# Substitutions in an antibody Fv directed at TusB

A single tryptophan, next to an asparagine, marked the largely acidic binding site on TusB, a sulfur transfer complex subunit from Pasteurellaceae.

Target: MLYTFSQAVYDKNELNRYFQYMNEDDAVVLWQDGVLLAIKETDLLAESKAPIYVLDTDVQARGLVDLINDNWLISSDDLTELTNEVTPQFAL

Starting Fv: VH: QVQLVQSGAEVKKPGSSVKVSCKVSGGFFRGPPINWVRQAPGQGLEWMGRIKDSRDKLNYAQKFQGRVTITADESTSTAYMELSSLRSEDTAVYYCAREGNNNALGIWGQGTMVTVSS VL: DIQMTQSPSSLSASVGDRVTITCQASQDIGDDLNWYQHKPGKAPNLLISDAKKLQTGVPSRFSGSGSGTHFTFTISSLQPEDIATYYCQHYSSDVPYTFGQGTKLEIK

Predicted complex (target, then binder):
Amino acid sequence: MLYTFSQAVYDKNELNRYFQYMNEDDAVVLWQDGVLLAIKETDLLAESKAPIYVLDTDVQARGLVDLINDNWLISSDDLTELTNEVTPQFAL
Amino acid sequence: QVQLVQSGAEVKKPGSSVKVSCKVSGGFFRGPPINWVRQAPGQGLEWMGRIKDSRDKLNYAQKFQGRVTITADESTSTAYMELSSLRSEDTAVYYCAREGNNNALGIWGQGTMVTVSS
Amino acid sequence: DIQMTQSPSSLSASVGDRVTITCQASQDIGDDLNWYQHKPGKAPNLLISDAKKLQTGVPSRFSGSGSGTHFTFTISSLQPEDIATYYCQHYSSDVPYTFGQGTKLEIK
């Protein structure tokens, strides 16, 4: 399952529950305001069973490039491939 | 459930090249970087290089610069490490390893023995 | 390149002993340091990330500490299965990763 996070703020208990359900076959995308989770929730994301991906254009638009783990950054082309390979999507 | 499966053992002559494959299964290939690490008999672990997406430069250890080429084939979900101008000192077990979200090498291939002998 | 120096190069200890291994970086790497266990015939195994974060499934007798240039890895009570070579490894953006030379741990 592809979990997509578009908001800067989530209920912490619900967020923890989503990450507990995930496994290594799932994936996480942070985009739009959701890229702020890569700063606010660094430990949760680093310990996630599912790989973490952060859309580079949304990071650049917010001036956050130097604050976010570079290994998590993906392009729009990468995101397109990811949405084709990891199904279904769960938008949050 | 992500697994890294490497190609089989090889015996090579000095002066030749070797290309070791590392197939990624059970995950998205374009994501976390693939690293290559070797261990020669009686020696420690030696980092050779890594490959990340097209936005970052390939990083090679200075010792291997000019002899190592790390590539990826997205259509087959396979990374490759090619070492040229082989010498007997290049006899080693070669590992591929994938970085996790924490930038640590959490998932390793089984290793590929490369023997360089005349 | 950043150089990683481990101490000691080898260590002999008894079951139940407290074991301490140190790692020094040639420049400040913050917390960007990992510890690995490597047994002959097997792939290396990640024990600790970011200087102190114990990996899932790793026994609590393993711990790490330090930041900047000086790091410590500790086994609080040595077990027979802990015979291995232990490596520190830095990661830092923009520079090649490097391993320490390793510490071979043996049981008396």

All structures and binding outcomes were predicted from models, not measured. Numbering is sequential along each chain; binder residues carry VH or VL, and unprefixed residues belong to TusB. Each mutant was compared with its parent, the best design at that point.

## 1. VH F28L and VH N101H

VH F28 lay against Y53, E81, L82 and E85. VH N101 hydrogen-bonded to the backbone of L45, S48, A50 and I52, and through its own backbone to W72. The mutant was a far poorer predicted binder. It could not be placed reliably, leaving its contacts unknown.

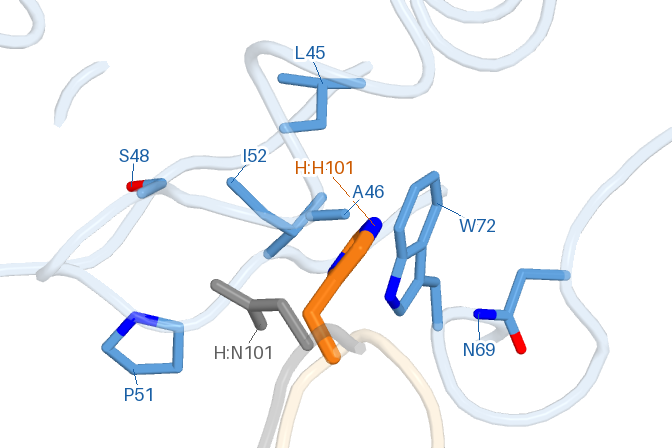
VH N101H overlaid on the parent's pose, with the old side chain gray, the new orange, and target residues including L45, S48 and I52 blue. The close-ups each come from a single predicted structure, whose polar contacts are dashed; the text follows the consensus of the predictions, so the two can differ.

## 2. VH R55S and VH N103Y

VH R55 touched L73 and I74, bonding to the L73 backbone; VH N103 hydrogen-bonded to N69. By the score, the mutant was far inferior. The tyrosine kept the N69 bond, but the serine made no stable contact, perhaps being too short to cover L73 and I74.

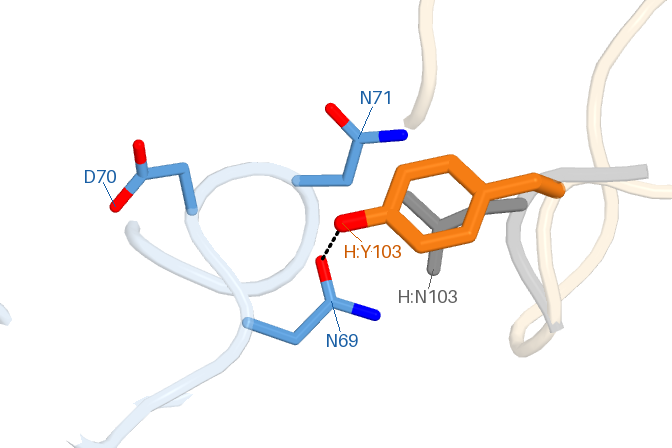
VH N103Y beside N69, D70 and N71.

## 3. VH F28W and VL Y97F

VH F28 covered the patch around Y53 and L82, while VL Y97 grazed N71. Predicted binding was essentially unchanged, and the parent stayed. The tryptophan added I74, D78 and a hydrogen bond to E81, but VL F97 and VH P33 lacked contact with N71, possibly offsetting this.

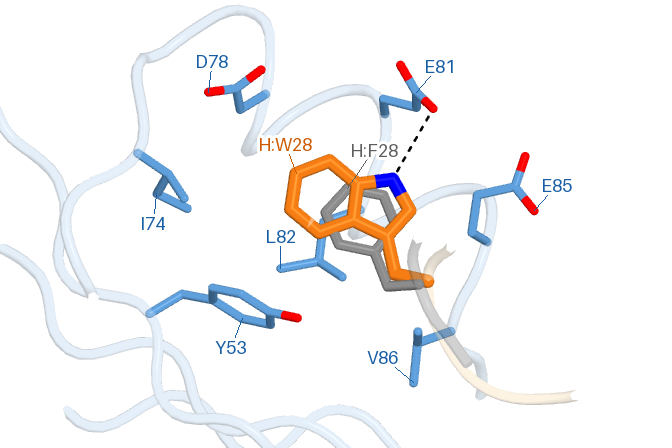
VH F28W with Y53, I74, D78, E81, L82 and E85.

## 4. VH F28G and VH N101P

These substitutions replaced the ring on Y53 and L82 and the amide bonded to the target backbone. Predicted binding was far poorer, and no dependable pose emerged. Glycine has no side chain and proline cannot donate hydrogen bonds, so either could have been responsible.

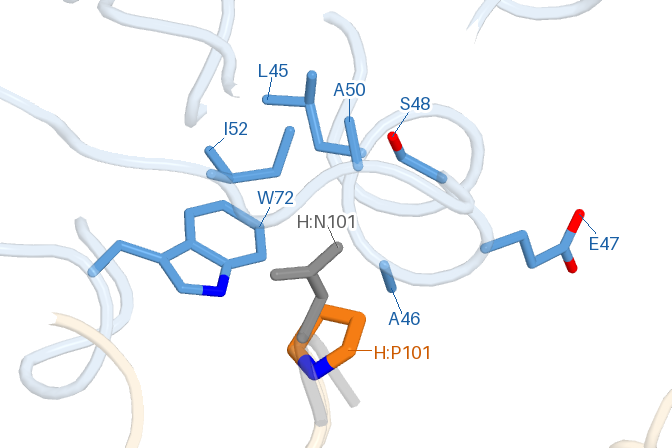
VH N101P overlaid on the parent's pose, near L45, S48, A50 and I52.

## 5. VH F28W and VH P33S

VH F28 rested on the Y53 patch and VH P33 on N71. This mutant was superior by the score and became the parent. The tryptophan extended to I74 and D78, and the serine hydrogen-bonded to N71 as VH E99 lost that bond. Comparison with mutant 3 suggested that the serine contributed, although neither substitution was tested alone.

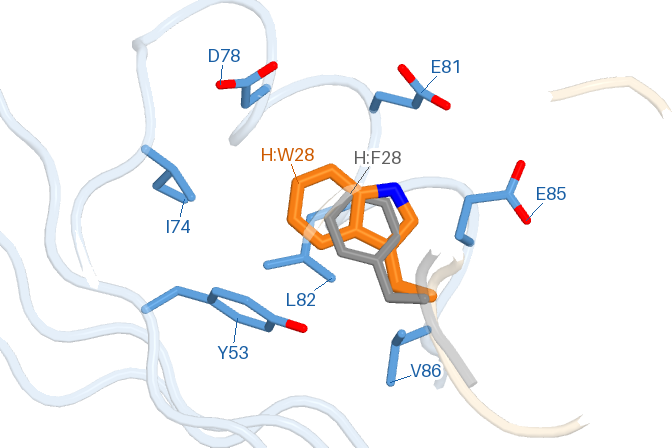
VH F28W among Y53, I74, D78, L82 and E85.

## 6. VH K52S and VH N101Y

VH K52 bonded to the N71 backbone, and VH N101 to the backbone between L45 and I52. The result was a far poorer predicted binder. The Fv adopted another pose, with the tyrosine bonded to D56 and Q60 and the serine unengaged. The ring probably could not fit the asparagine's niche.

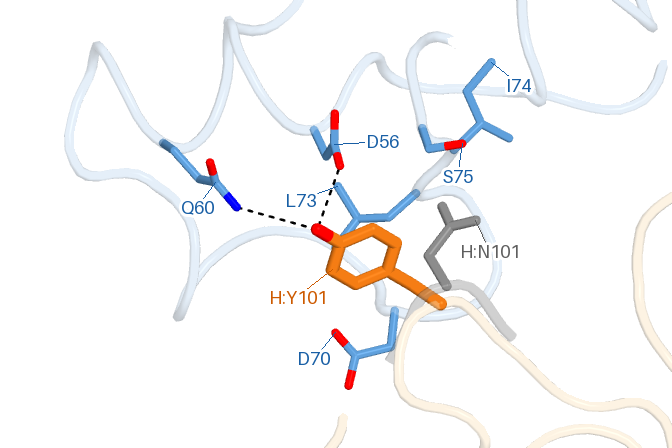
VH N101Y near D56, Q60, L73 and I74, with the parent overlaid on the new pose.

## 7. VH R55Y and VL V95H

VH R55 formed a salt bridge with D56 and touched L73; VL V95 had no lasting contact. The mutant was a better predicted binder, and both substitutions were carried forward. The tyrosine hydrogen-bonded to D56, lay along L73, I74 and S75, and bonded through its backbone to D78. The histidine stayed off the target, so the tyrosine's combination of ring and hydroxyl seemed the likelier cause, although bonds to N71 also rearranged.

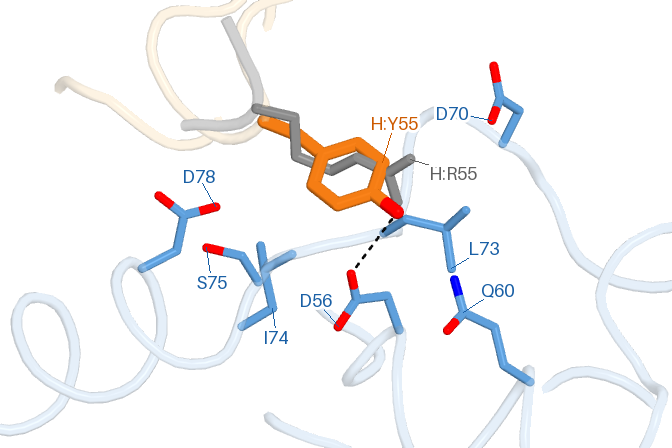
VH R55Y with D56, L73, I74, S75 and D78.

## 8. VH R30Y and VH P32I

VH R30 made salt bridges with D78 and E81, and VH P32 brushed P51 and Y53. The pair proved inferior by the score. The tyrosine hydrogen-bonded to D78 and touched E81 and L82, while the isoleucine found no partner. A neutral ring probably could not replace a positive charge beside this acidic helix.

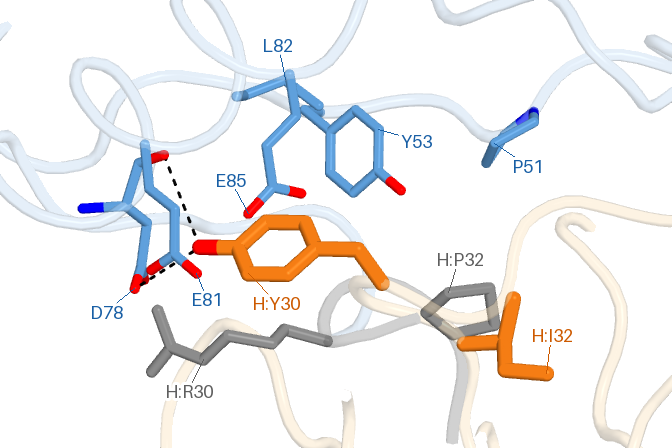
VH R30Y and VH P32I with P51, Y53, D78, E81 and L82.

## 9. VH K57N and VH N101V

VH K57 formed a salt bridge with D70 and a hydrogen bond with N71; VH N101 held the target backbone. The mutant scored as far inferior. In an altered pose, the valine sat on L73, I74 and S75, and VH N57 was disengaged. Valine is small but nonpolar, suggesting that VH position 101 needed hydrogen bonding as well as fit, though the lost salt bridge may also have mattered.

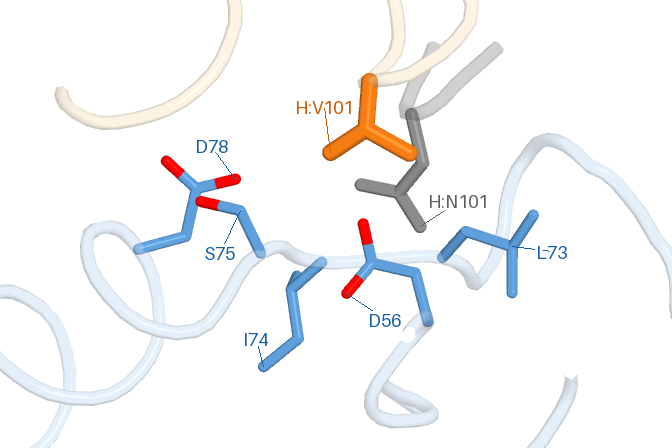
VH N101V near L73, I74 and S75, with the parent overlaid on the new pose.

## 10. VH G31A and VH K52S

VH G31 lightly touched Y53, and VH K52 now bonded to the L73 backbone. Predicted binding was poorer. The alanine met P51, the new serine lost contact, and VH S54 took over the L73 bond. VH W28 lost its contacts with Y53 and D78 and its bond to E81, a plausible cost that could not be assigned to either substitution.

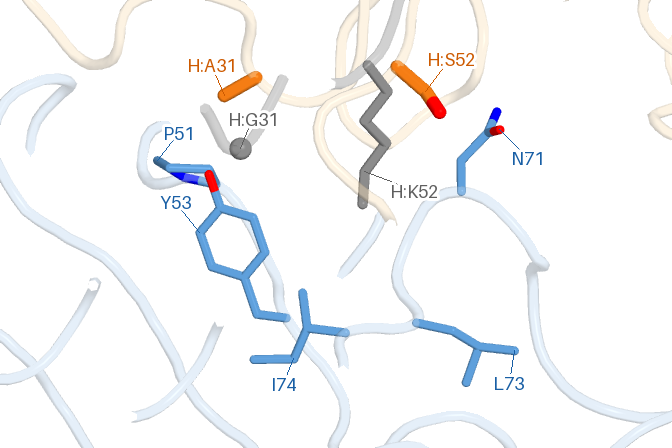
VH K52S and VH G31A with P51, Y53, N71 and L73.

## 11. VH R30N and VH Y55R

VH R30 paired with D78 and E81, while VH Y55 bonded to D56 and covered L73 through S75. This mutant was a poorer predicted binder. The asparagine kept only a hydrogen bond to E81, and the restored arginine had no consistent contact. Lost charge pairing and lost ring packing may both have contributed.

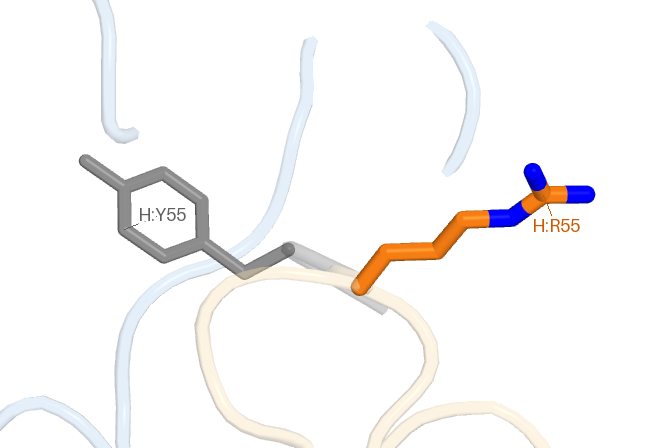
VH Y55R, with the parent overlaid on the new pose and no target residue close enough to draw.

## 12. VH P32L and VH D53I

VH P32 skimmed P51 and Y53, and VH D53 had no stable contact. The mutant was superior by the score and replaced the parent. Neither new side chain engaged TusB, although VH S33 and VH K52 regained bonds to N71. Direct contacts did not explain the gain; removing a negative charge near an acidic surface may have helped.

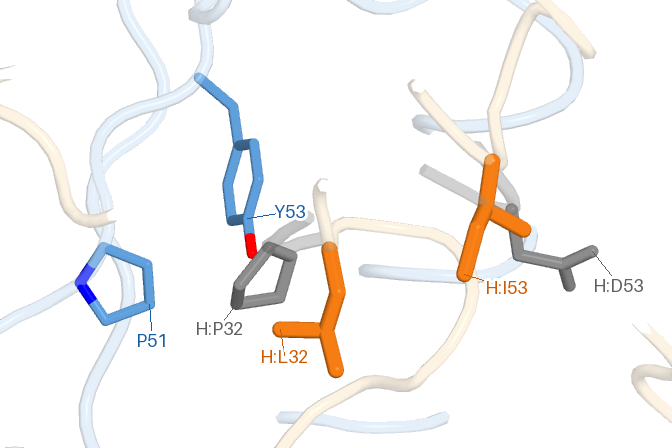
VH P32L and VH D53I with P51 and Y53.

## 13. VH E99Q and VL S93D

VH E99 only just reached N71, and VL S93 lacked a regular partner. The mutant scored about level with the parent and was not retained. The glutamine rested on N71 and the aspartate on D70, while VH R50 lost its N71 bond. Gains and losses may have cancelled.

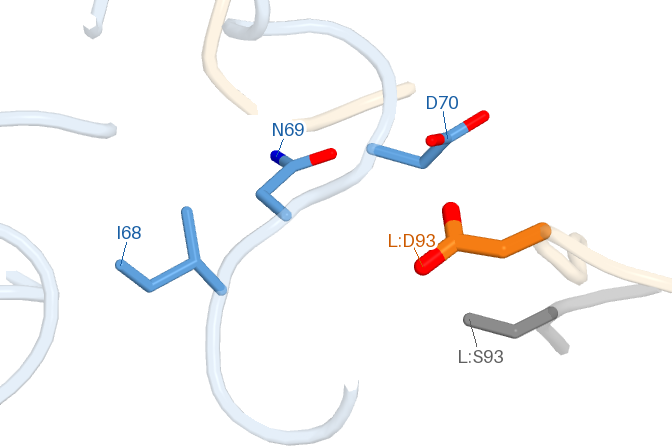
VL S93D beside I68, N69 and D70.

## 14. VH Y55E and VH N101F

VH Y55 engaged D56, L73 and I74, and VH N101 occupied its backbone niche. A far poorer predicted binder resulted, with no trustworthy placement. Phenylalanine lacks the amide's hydrogen bonds and glutamate might repel D56, but these effects could not be separated.

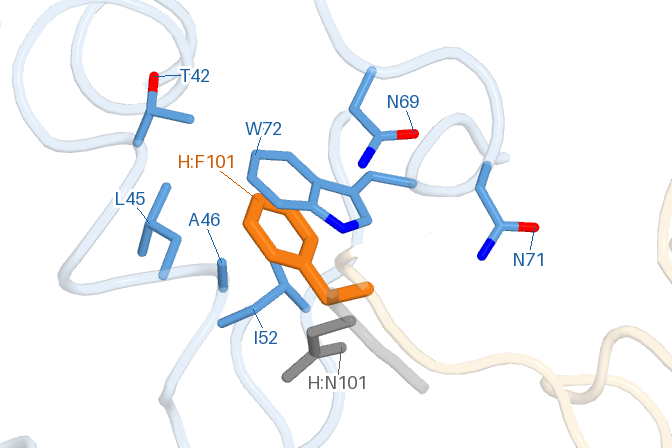
VH N101F overlaid on the parent's pose, near L45, A46, I52 and W72.

## 15. VH W28M and VH E99G

VH W28 spanned Y53, I74, D78, E81, L82 and E85; VH E99 grazed N71. The mutant was far inferior by the score. The methionine reached only Y53, D78 and L82, the glycine made no contact, and VH S33 and VH R50 lost their N71 bonds. Reduced packing and a looser CDR-H3 loop were both plausible causes.

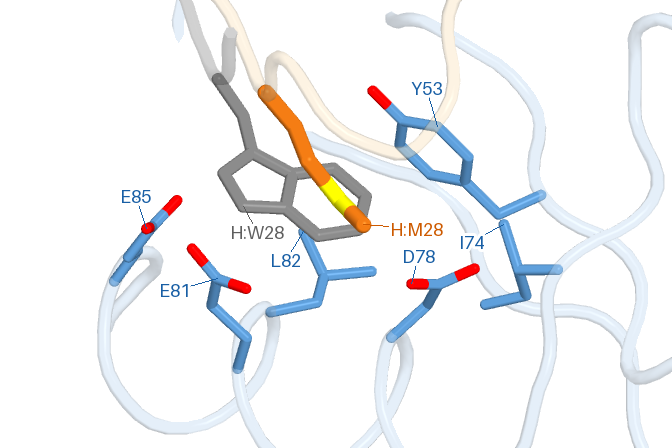
VH W28M with Y53, I74, D78, E81, L82 and E85.

## What the predictions favored

Mutant 12 was the best design overall and a far better predicted binder than the starting Fv. It carried VH F28W, VH P32L, VH P33S, VH D53I, VH R55Y and VL V95H.

Final Fv: VH: QVQLVQSGAEVKKPGSSVKVSCKVSGGWFRGLSINWVRQAPGQGLEWMGRIKISYDKLNYAQKFQGRVTITADESTSTAYMELSSLRSEDTAVYYCAREGNNNALGIWGQGTMVTVSS VL: DIQMTQSPSSLSASVGDRVTITCQASQDIGDDLNWYQHKPGKAPNLLISDAKKLQTGVPSRFSGSGSGTHFTFTISSLQPEDIATYYCQHYSSDHPYTFGQGTKLEIK

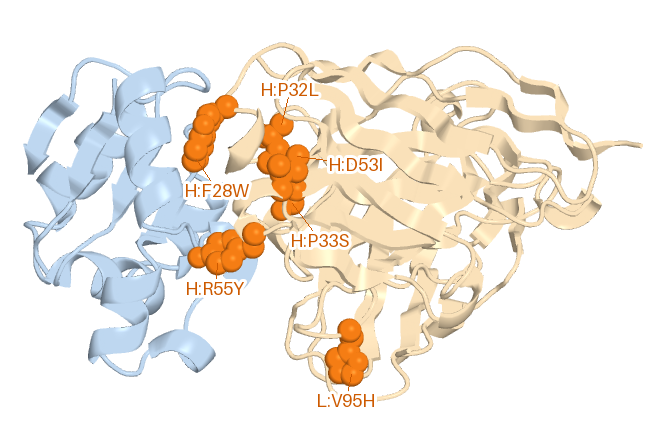
The final complex, with TusB pale blue, the Fv pale orange, and side chains that differ from the start as orange spheres.

Substitutions came in pairs, so individual preferences remained inferences. The predictions most consistently favored asparagine at VH 101, a small amide bonded to the backbone of L45, S48, A50 and I52. They also favored a large aromatic at VH 28 over Y53 and L82, and tyrosine at VH 55 between D56, L73 and I74. Positive charges at VH R30 and VH K57 matched D78, E81 and D70, while polar VH S33, VH R50 and VH K52 bonded to N71.

The changes to avoid, by these predictions, were shrinking VH 28 or VH 52, neutralizing VH 30, placing a short or acidic residue at VH 55 and, above all, replacing VH N101, which always came with a changed or unreliable pose.